# Side-chain chemistry of a minibinder against a sigma-70 domain protein

This site asks a small protein to cover a greasy helical surface of leucine, methionine and phenylalanine while accommodating the arginines and tryptophan-bearing loops around it. The target is a bacterial RNA polymerase sigma-70 region 2 domain-containing protein, and the binder is a 64-residue minibinder. All structures and binding outcomes here are computed rather than measured.

Target sequence: MVRALTKQQSAVAAAVAAVTRSSYGRLLALLAAPSRDIASAEDALADAFERALIHWQADGIPRNPEAWILTVARNRQRDQQRSAGHRLTDPLDGIDWAADEPELAAVPDRRLELMLVCAHPAIDPAVRTPLMLQTVLGVDSATIAKAFAVTPAAMAQRLVRAKRRIRAAGIPFVVPAGRISPSACPLCWRPCTARTRSTGTPTPTRRLPRRCPRRPCTWR

Starting binder: MTLKELIFRFKSNEELRIFIEGLKEKLETGESDEEFIERMKSKGIDESLPRGFLEIFREEAKNQ

The binder meets the target mainly through its helices 1, 2 and 4. Each step makes one mutation in the parent, the best design so far, and only an improvement is carried forward.

## 1. p.Phe10Trp

Binder Phe10, in the loop after helix 1, hydrogen-bonds through its backbone to target Arg179. Once p.Phe10Trp is made, binding is expected to decrease relative to the parent. The variant cannot be placed reliably on the target. Tryptophan offers the same backbone, so its larger ring may be what the loop fails to accommodate. Phe10 stays.

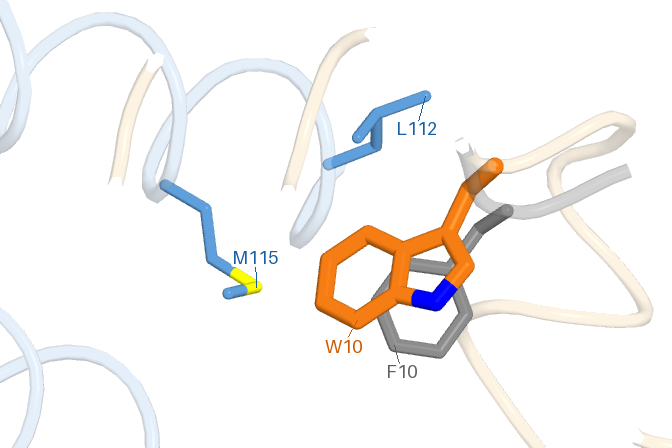
The p.Phe10Trp site, with the old side chain in gray, the new one in orange, and target Leu112 and Met115 in blue. Throughout, dashed lines are the polar contacts of just the one model drawn; a bond that most other predictions lack is treated as absent in the text.

## 2. p.Lys24Val

Binder Lys24, on helix 2, lies against target Leu137 and hydrogen-bonds to the backbone of target Arg21. Following p.Lys24Val, predicted binding is reduced. No dependable model of the complex emerges. Valine has neither the reach nor the amine for that bond and suits helices less well, any of which could explain the loss. Lysine is kept.

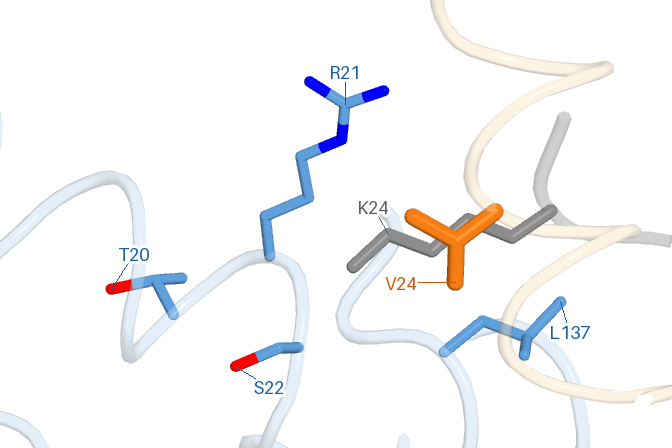
The p.Lys24Val mutation beside target Thr20, Arg21, Ser22 and Leu137.

## 3. p.Lys24Tyr

The same lysine, spanning target Arg21 and Leu137, now becomes aromatic. The p.Lys24Tyr mutation is predicted to weaken binding. The binder's placement is again uncertain. With both a small branched residue and a large ring faring worse, the position plausibly needs a flexible chain with a charged tip. The parent stands.

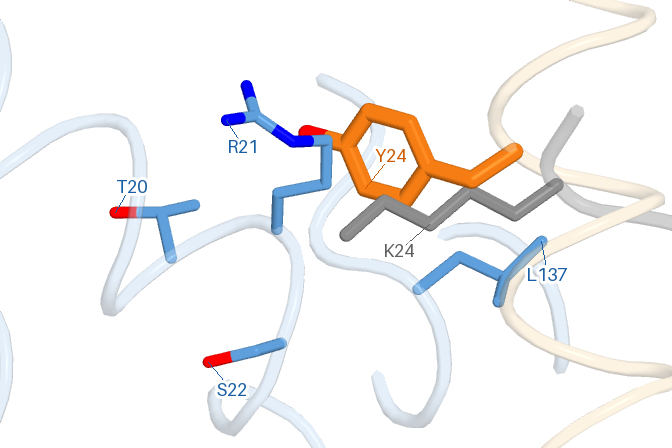
The p.Lys24Tyr mutation beside target Thr20, Arg21, Ser22 and Leu137.

## 4. p.Gln64Asn

Gln64, the binder's last residue, rests on target Phe148 and hydrogen-bonds to target Arg158 and the Ala126 backbone. When p.Gln64Asn is introduced, the modelled complex is about as tight as before. The shorter amide keeps only the Arg158 bond, which suggests that the other contacts are dispensable in this parent. Glutamine remains.

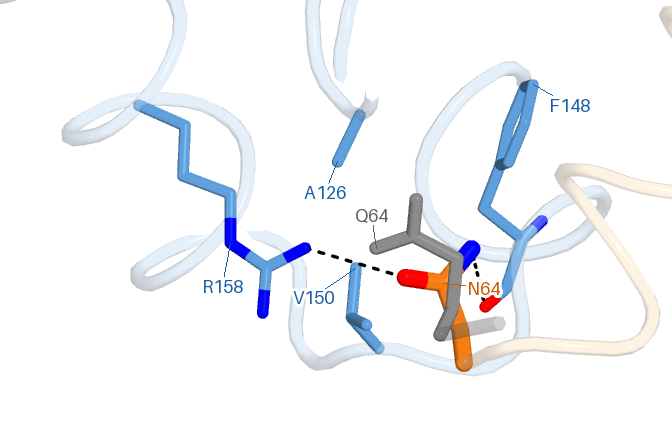
The p.Gln64Asn mutation among target Ala126, Phe148, Val150 and Arg158.

## 5. p.Asn13Tyr

Binder Asn13, at the start of helix 2, only grazes target Asp109 and Leu112. The p.Asn13Tyr mutation seems to enhance predicted affinity greatly. Tyrosine packs against both residues and hydrogen-bonds to Asp109. The binder also shifts, and its Lys4 leaves target Trp189.

The likely advantage is that tyrosine serves both sides of a mixed patch, offering a ring to the leucine and a hydroxyl to the aspartate, where asparagine is too short to do much for either. This variant becomes the parent.

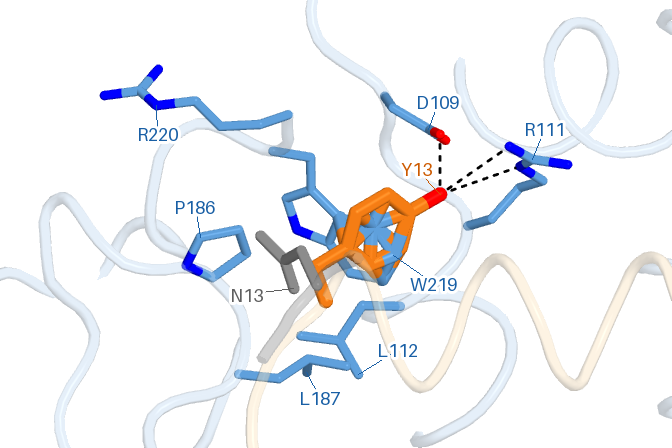
The p.Asn13Tyr mutation, with the old binder laid onto the new pose, near target Asp109, Arg111, Leu112 and Trp219.

## 6. p.Ile20Leu

Binder Ile20, midway along helix 2, contacts target Met115. Carrying p.Ile20Leu, the binder is predicted to bind like the parent. Leucine reaches target Val136 and Leu137 as well as Met115, and binder Lys24 gains a hydrogen bond to the Leu137 backbone. These additions bring no clear benefit, perhaps because the two isomers bury similar surface. Ile20 is retained.

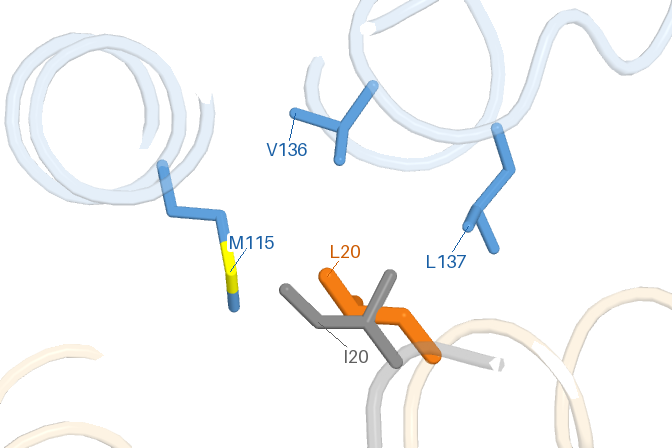
The p.Ile20Leu mutation with target Met115, Val136 and Leu137.

## 7. p.Gln64Pro

In this parent, binder Gln64 lies against target Phe148 and Val150 and bonds to Arg158 and the Ala126 backbone. Once p.Gln64Pro is in place, binding is expected to decrease. Proline merely brushes Val150 and Arg158. Its side chain cannot hydrogen-bond and its ring restricts the backbone, so the terminus probably loses its anchor. The mutation is dropped.

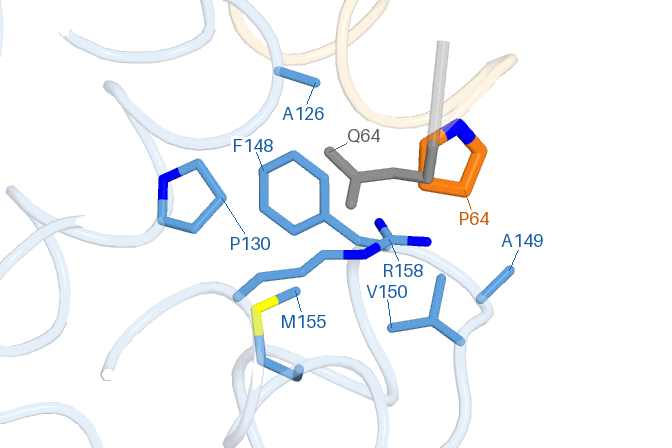
The p.Gln64Pro mutation near target Ala126, Phe148, Val150 and Arg158.

## 8. p.Arg17Met

Binder Arg17, on helix 2, makes only glancing contact with target Arg111. Following p.Arg17Met, predicted binding is greatly enhanced. Methionine settles on target Met115 and the pose shifts. Binder Ile20 now meets target Met132, binder Glu60 meets target Ala126, and the hydrogen bond from binder Lys24 moves from the backbone of target Arg21 to that of Leu137. Binder Glu21 loses its salt bridge to target Arg111, and binder Leu23 leaves target Leu137.

The mutation plausibly removes repulsion between like charges while adding a flexible nonpolar contact, though neither effect can be separated from the shift. The new parent carries both Tyr13 and Met17.

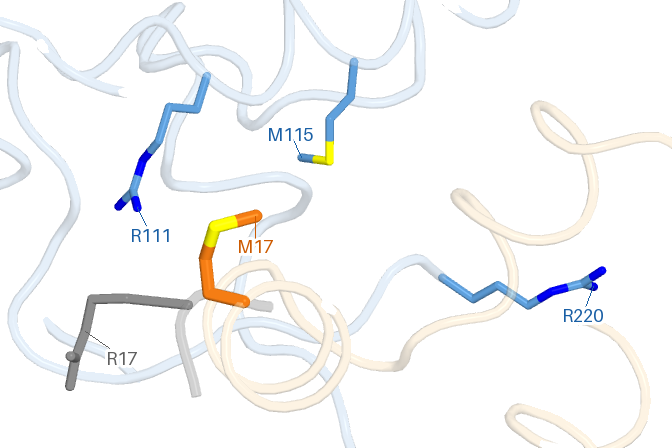
The p.Arg17Met mutation with target Arg111, Met115 and Arg220.

## 9. p.Ser12Tyr

Binder Ser12, in the loop before helix 2, skims target Trp189 and Trp219. The p.Ser12Tyr mutation has no appreciable effect on predicted binding. The ring finds target Pro216, while binder Phe8 loses target Trp189 and binder Tyr13 loses a hydrogen bond it makes to target Arg111 in the parent. Gain and loss may cancel, and serine stays.

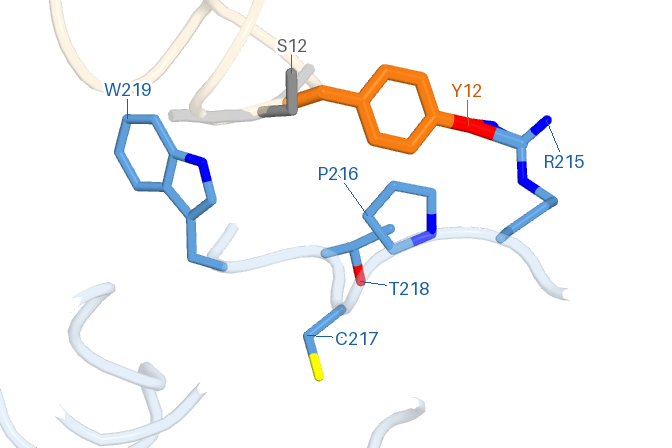
The p.Ser12Tyr mutation alongside target Arg215, Pro216 and Trp219.

## 10. p.Gln64Lys

Binder Gln64 still engages target Ala126, Phe148, Val150 and Arg158. When p.Gln64Lys is introduced, the modelled complex is weaker. Lysine has only marginal contact with Arg158, and the bond from binder Tyr13 to target Arg111 is lost. Asparagine keeps a hydrogen bond to Arg158 whereas proline and lysine do not, so an acceptor for that arginine appears to be what matters. Glutamine is kept.

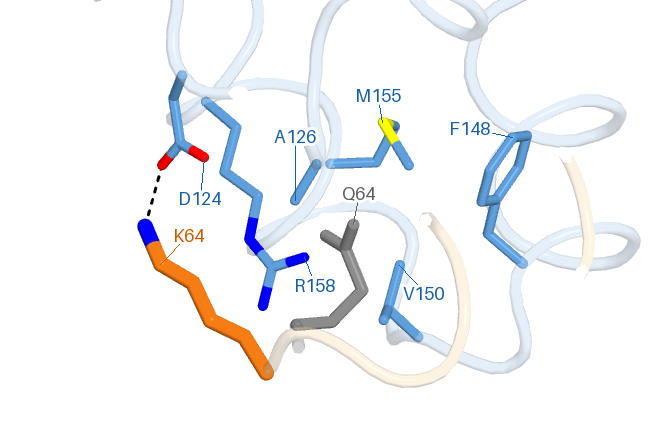
The p.Gln64Lys mutation near target Ala126, Phe148, Val150 and Arg158.

## 11. p.Leu27Lys

Binder Leu27, late in helix 2, sits against target Leu133. The p.Leu27Lys mutation seems to diminish predicted affinity sharply. The variant has no trustworthy bound arrangement from which to read contacts. A reasonable inference is that a charge is costly to bury where two leucines meet, although the binder's own fold could also suffer. Leu27 remains.

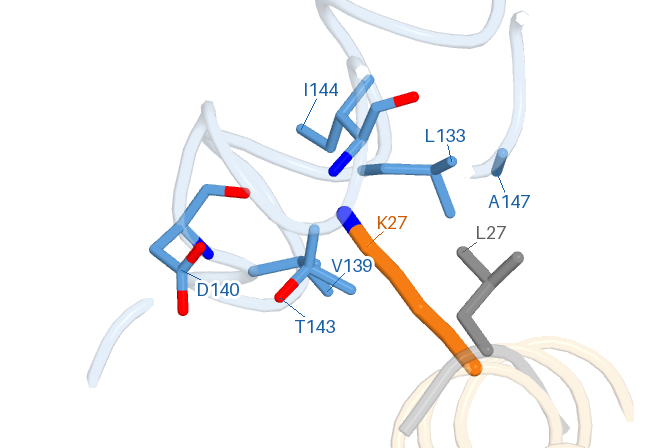
The p.Leu27Lys variant laid onto the parent's pose, with target Leu133, Val139, Thr143 and Ala147.

## 12. p.Phe8Leu

Binder Phe8, on helix 1, nestles among target Leu116, Trp189 and Trp219. Carrying p.Phe8Leu, the binder is expected to bind much as the parent does. Leucine holds on to Leu116 and Trp219, and binder Tyr13 picks up target Pro182. Nonpolar bulk appears sufficient here without an aromatic ring, but the parent is unchanged.

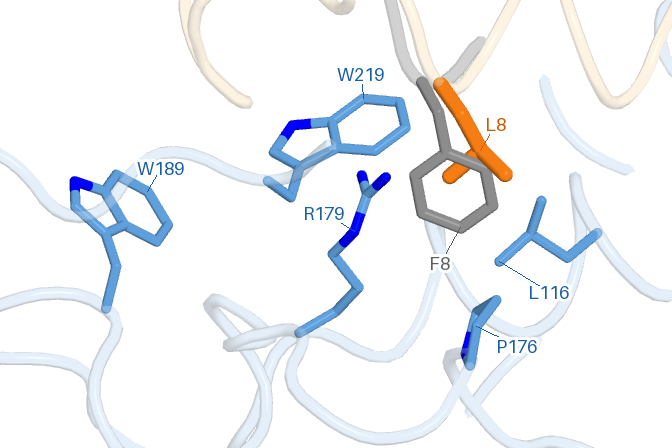
The p.Phe8Leu mutation among target Leu116, Pro176, Trp189 and Trp219.

## 13. p.Lys11Val

Binder Lys11, a loop residue, just reaches target Trp219. Once p.Lys11Val is made, binding is expected to stay level with the parent. Valine only brushes target Trp189 and Arg190. Neither side chain engages firmly, which probably explains why removing the charge matters so little. Lysine stays.

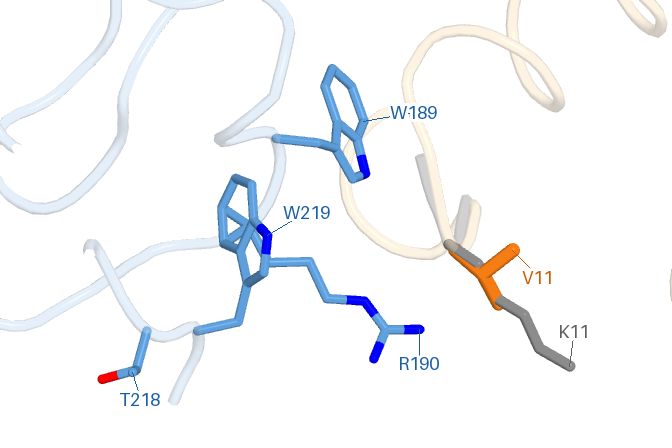
The p.Lys11Val mutation with target Trp189, Arg190, Thr218 and Trp219.

## 14. p.Arg9Leu

Binder Arg9, at the end of helix 1, has no lasting contact with the target. Following p.Arg9Leu, predicted binding is essentially unaltered. Leucine finds no partner either, and binder Phe8 parts from target Trp189 at no evident cost. A hydrophobic group presumably adds little without a surface to cover. Arg9 is retained.

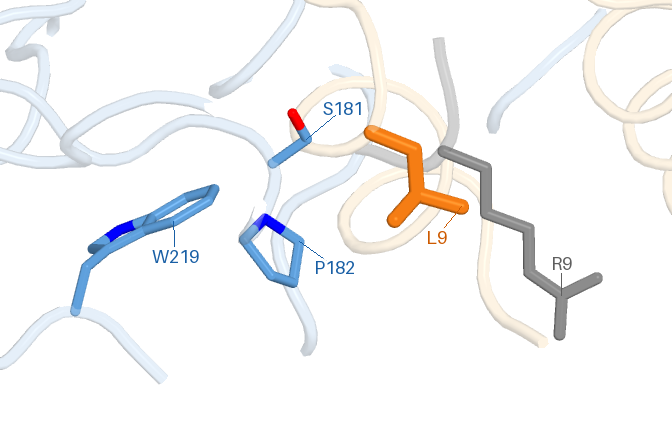
The p.Arg9Leu mutation with target Ser181, Pro182 and Trp219.

## 15. p.Phe10Arg

In the current parent, the binder's loop residue Phe10 only grazes target Trp219. The p.Phe10Arg mutation is predicted to weaken binding severely. Arginine makes no persistent target contact, while binder Lys4 gains one with target Trp219. These contacts do not explain the drop. Since tryptophan also fares worse, phenylalanine may support the binder's own structure between helices 1 and 2. It stays.

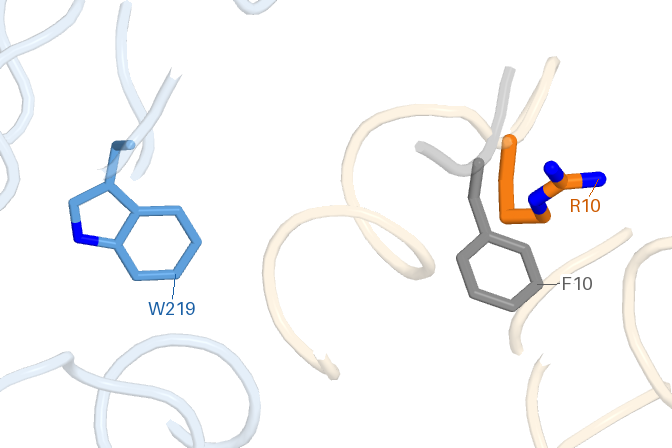
The p.Phe10Arg mutation with target Trp219.

## 16. p.Ile20Thr

Binder Ile20 now lies against target Met132 and Leu137. When p.Ile20Thr is introduced, the complex is computed to be about equally tight. Threonine keeps Leu137 and meets target Met115 in place of Met132. Together with the leucine result, this suggests that modest packing suffices and exact shape is secondary. Isoleucine remains.

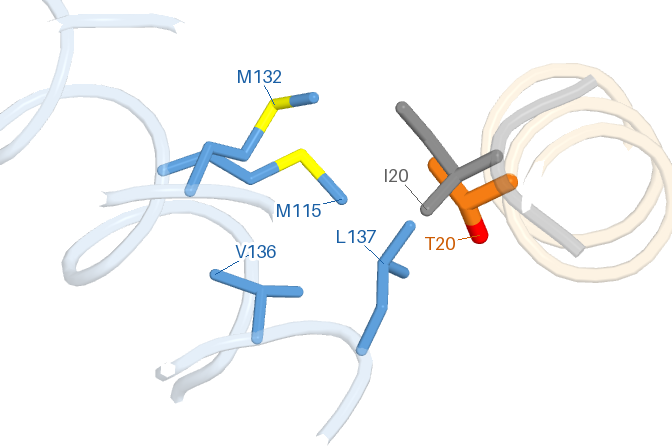
The p.Ile20Thr mutation among target Met115, Met132, Val136 and Leu137.

## 17. p.Ser12Ala

Binder Ser12 sits at the fringe of target Trp189 and Trp219. The p.Ser12Ala mutation seems to leave predicted affinity intact. Alanine has no stable target contact. Binder Lys24 regains its bond to the backbone of target Arg21, and binder Tyr13 loses its bond to target Arg111. With small and large replacements both tolerated, position 12 looks peripheral. The parent stands.

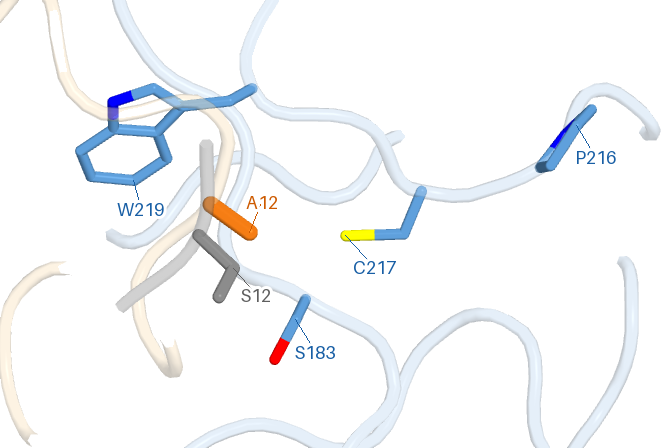
The p.Ser12Ala mutation with target Ser183, Pro216, Cys217 and Trp219.

## The resulting design and what the target wants

The best design carries p.Asn13Tyr and p.Arg17Met. It is predicted to bind far better than the start, and its interface is modelled with confidence.

Final binder: MTLKELIFRFKSYEELMIFIEGLKEKLETGESDEEFIERMKSKGIDESLPRGFLEIFREEAKNQ

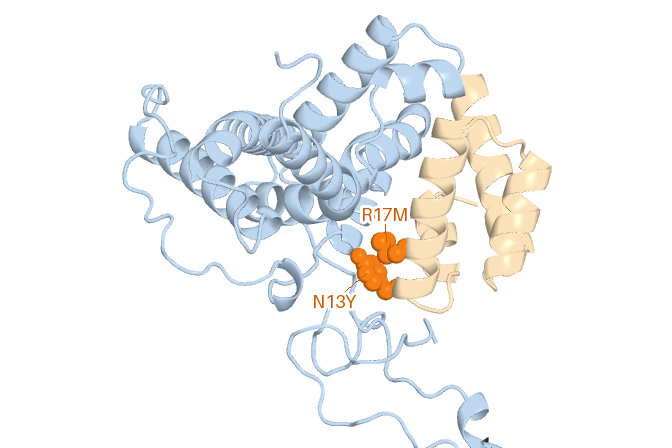
The whole final complex, with the target in pale blue, the binder in pale orange, and the changed side chains, Tyr13 and Met17, as orange spheres.

The predictions favor a largely nonpolar face on binder helix 2, with hydrogen bonds toward either end. Position 13 suits tyrosine, which covers target Leu112 and bonds to Asp109. Position 17 prefers methionine to arginine beside target Met115 and Arg111. Position 24 favors lysine, which reaches the target backbone, and position 27 favors leucine against target Leu133. Position 20 accepts isoleucine, leucine or threonine.

On helix 1, binder Leu3, Ile7 and Phe8 cover the surface around target Leu116 and Ala119, with leucine also adequate at position 8. On helix 4, binder Phe53, Phe57 and Glu60 engage the region of target Thr129 and Phe148. Apart from Phe8, these residues are supported only by modelled contacts. At position 64, the predictions favor an amide able to accept a hydrogen bond from target Arg158.

They disfavor positive charge next to target Arg111 or Arg158, lysine at position 27, proline at 64, and valine or tyrosine at 24. The substitutions tried at positions 9, 11 and 12 offer no predicted gain, while neighboring Phe10 is best preserved despite how little of the target it touches.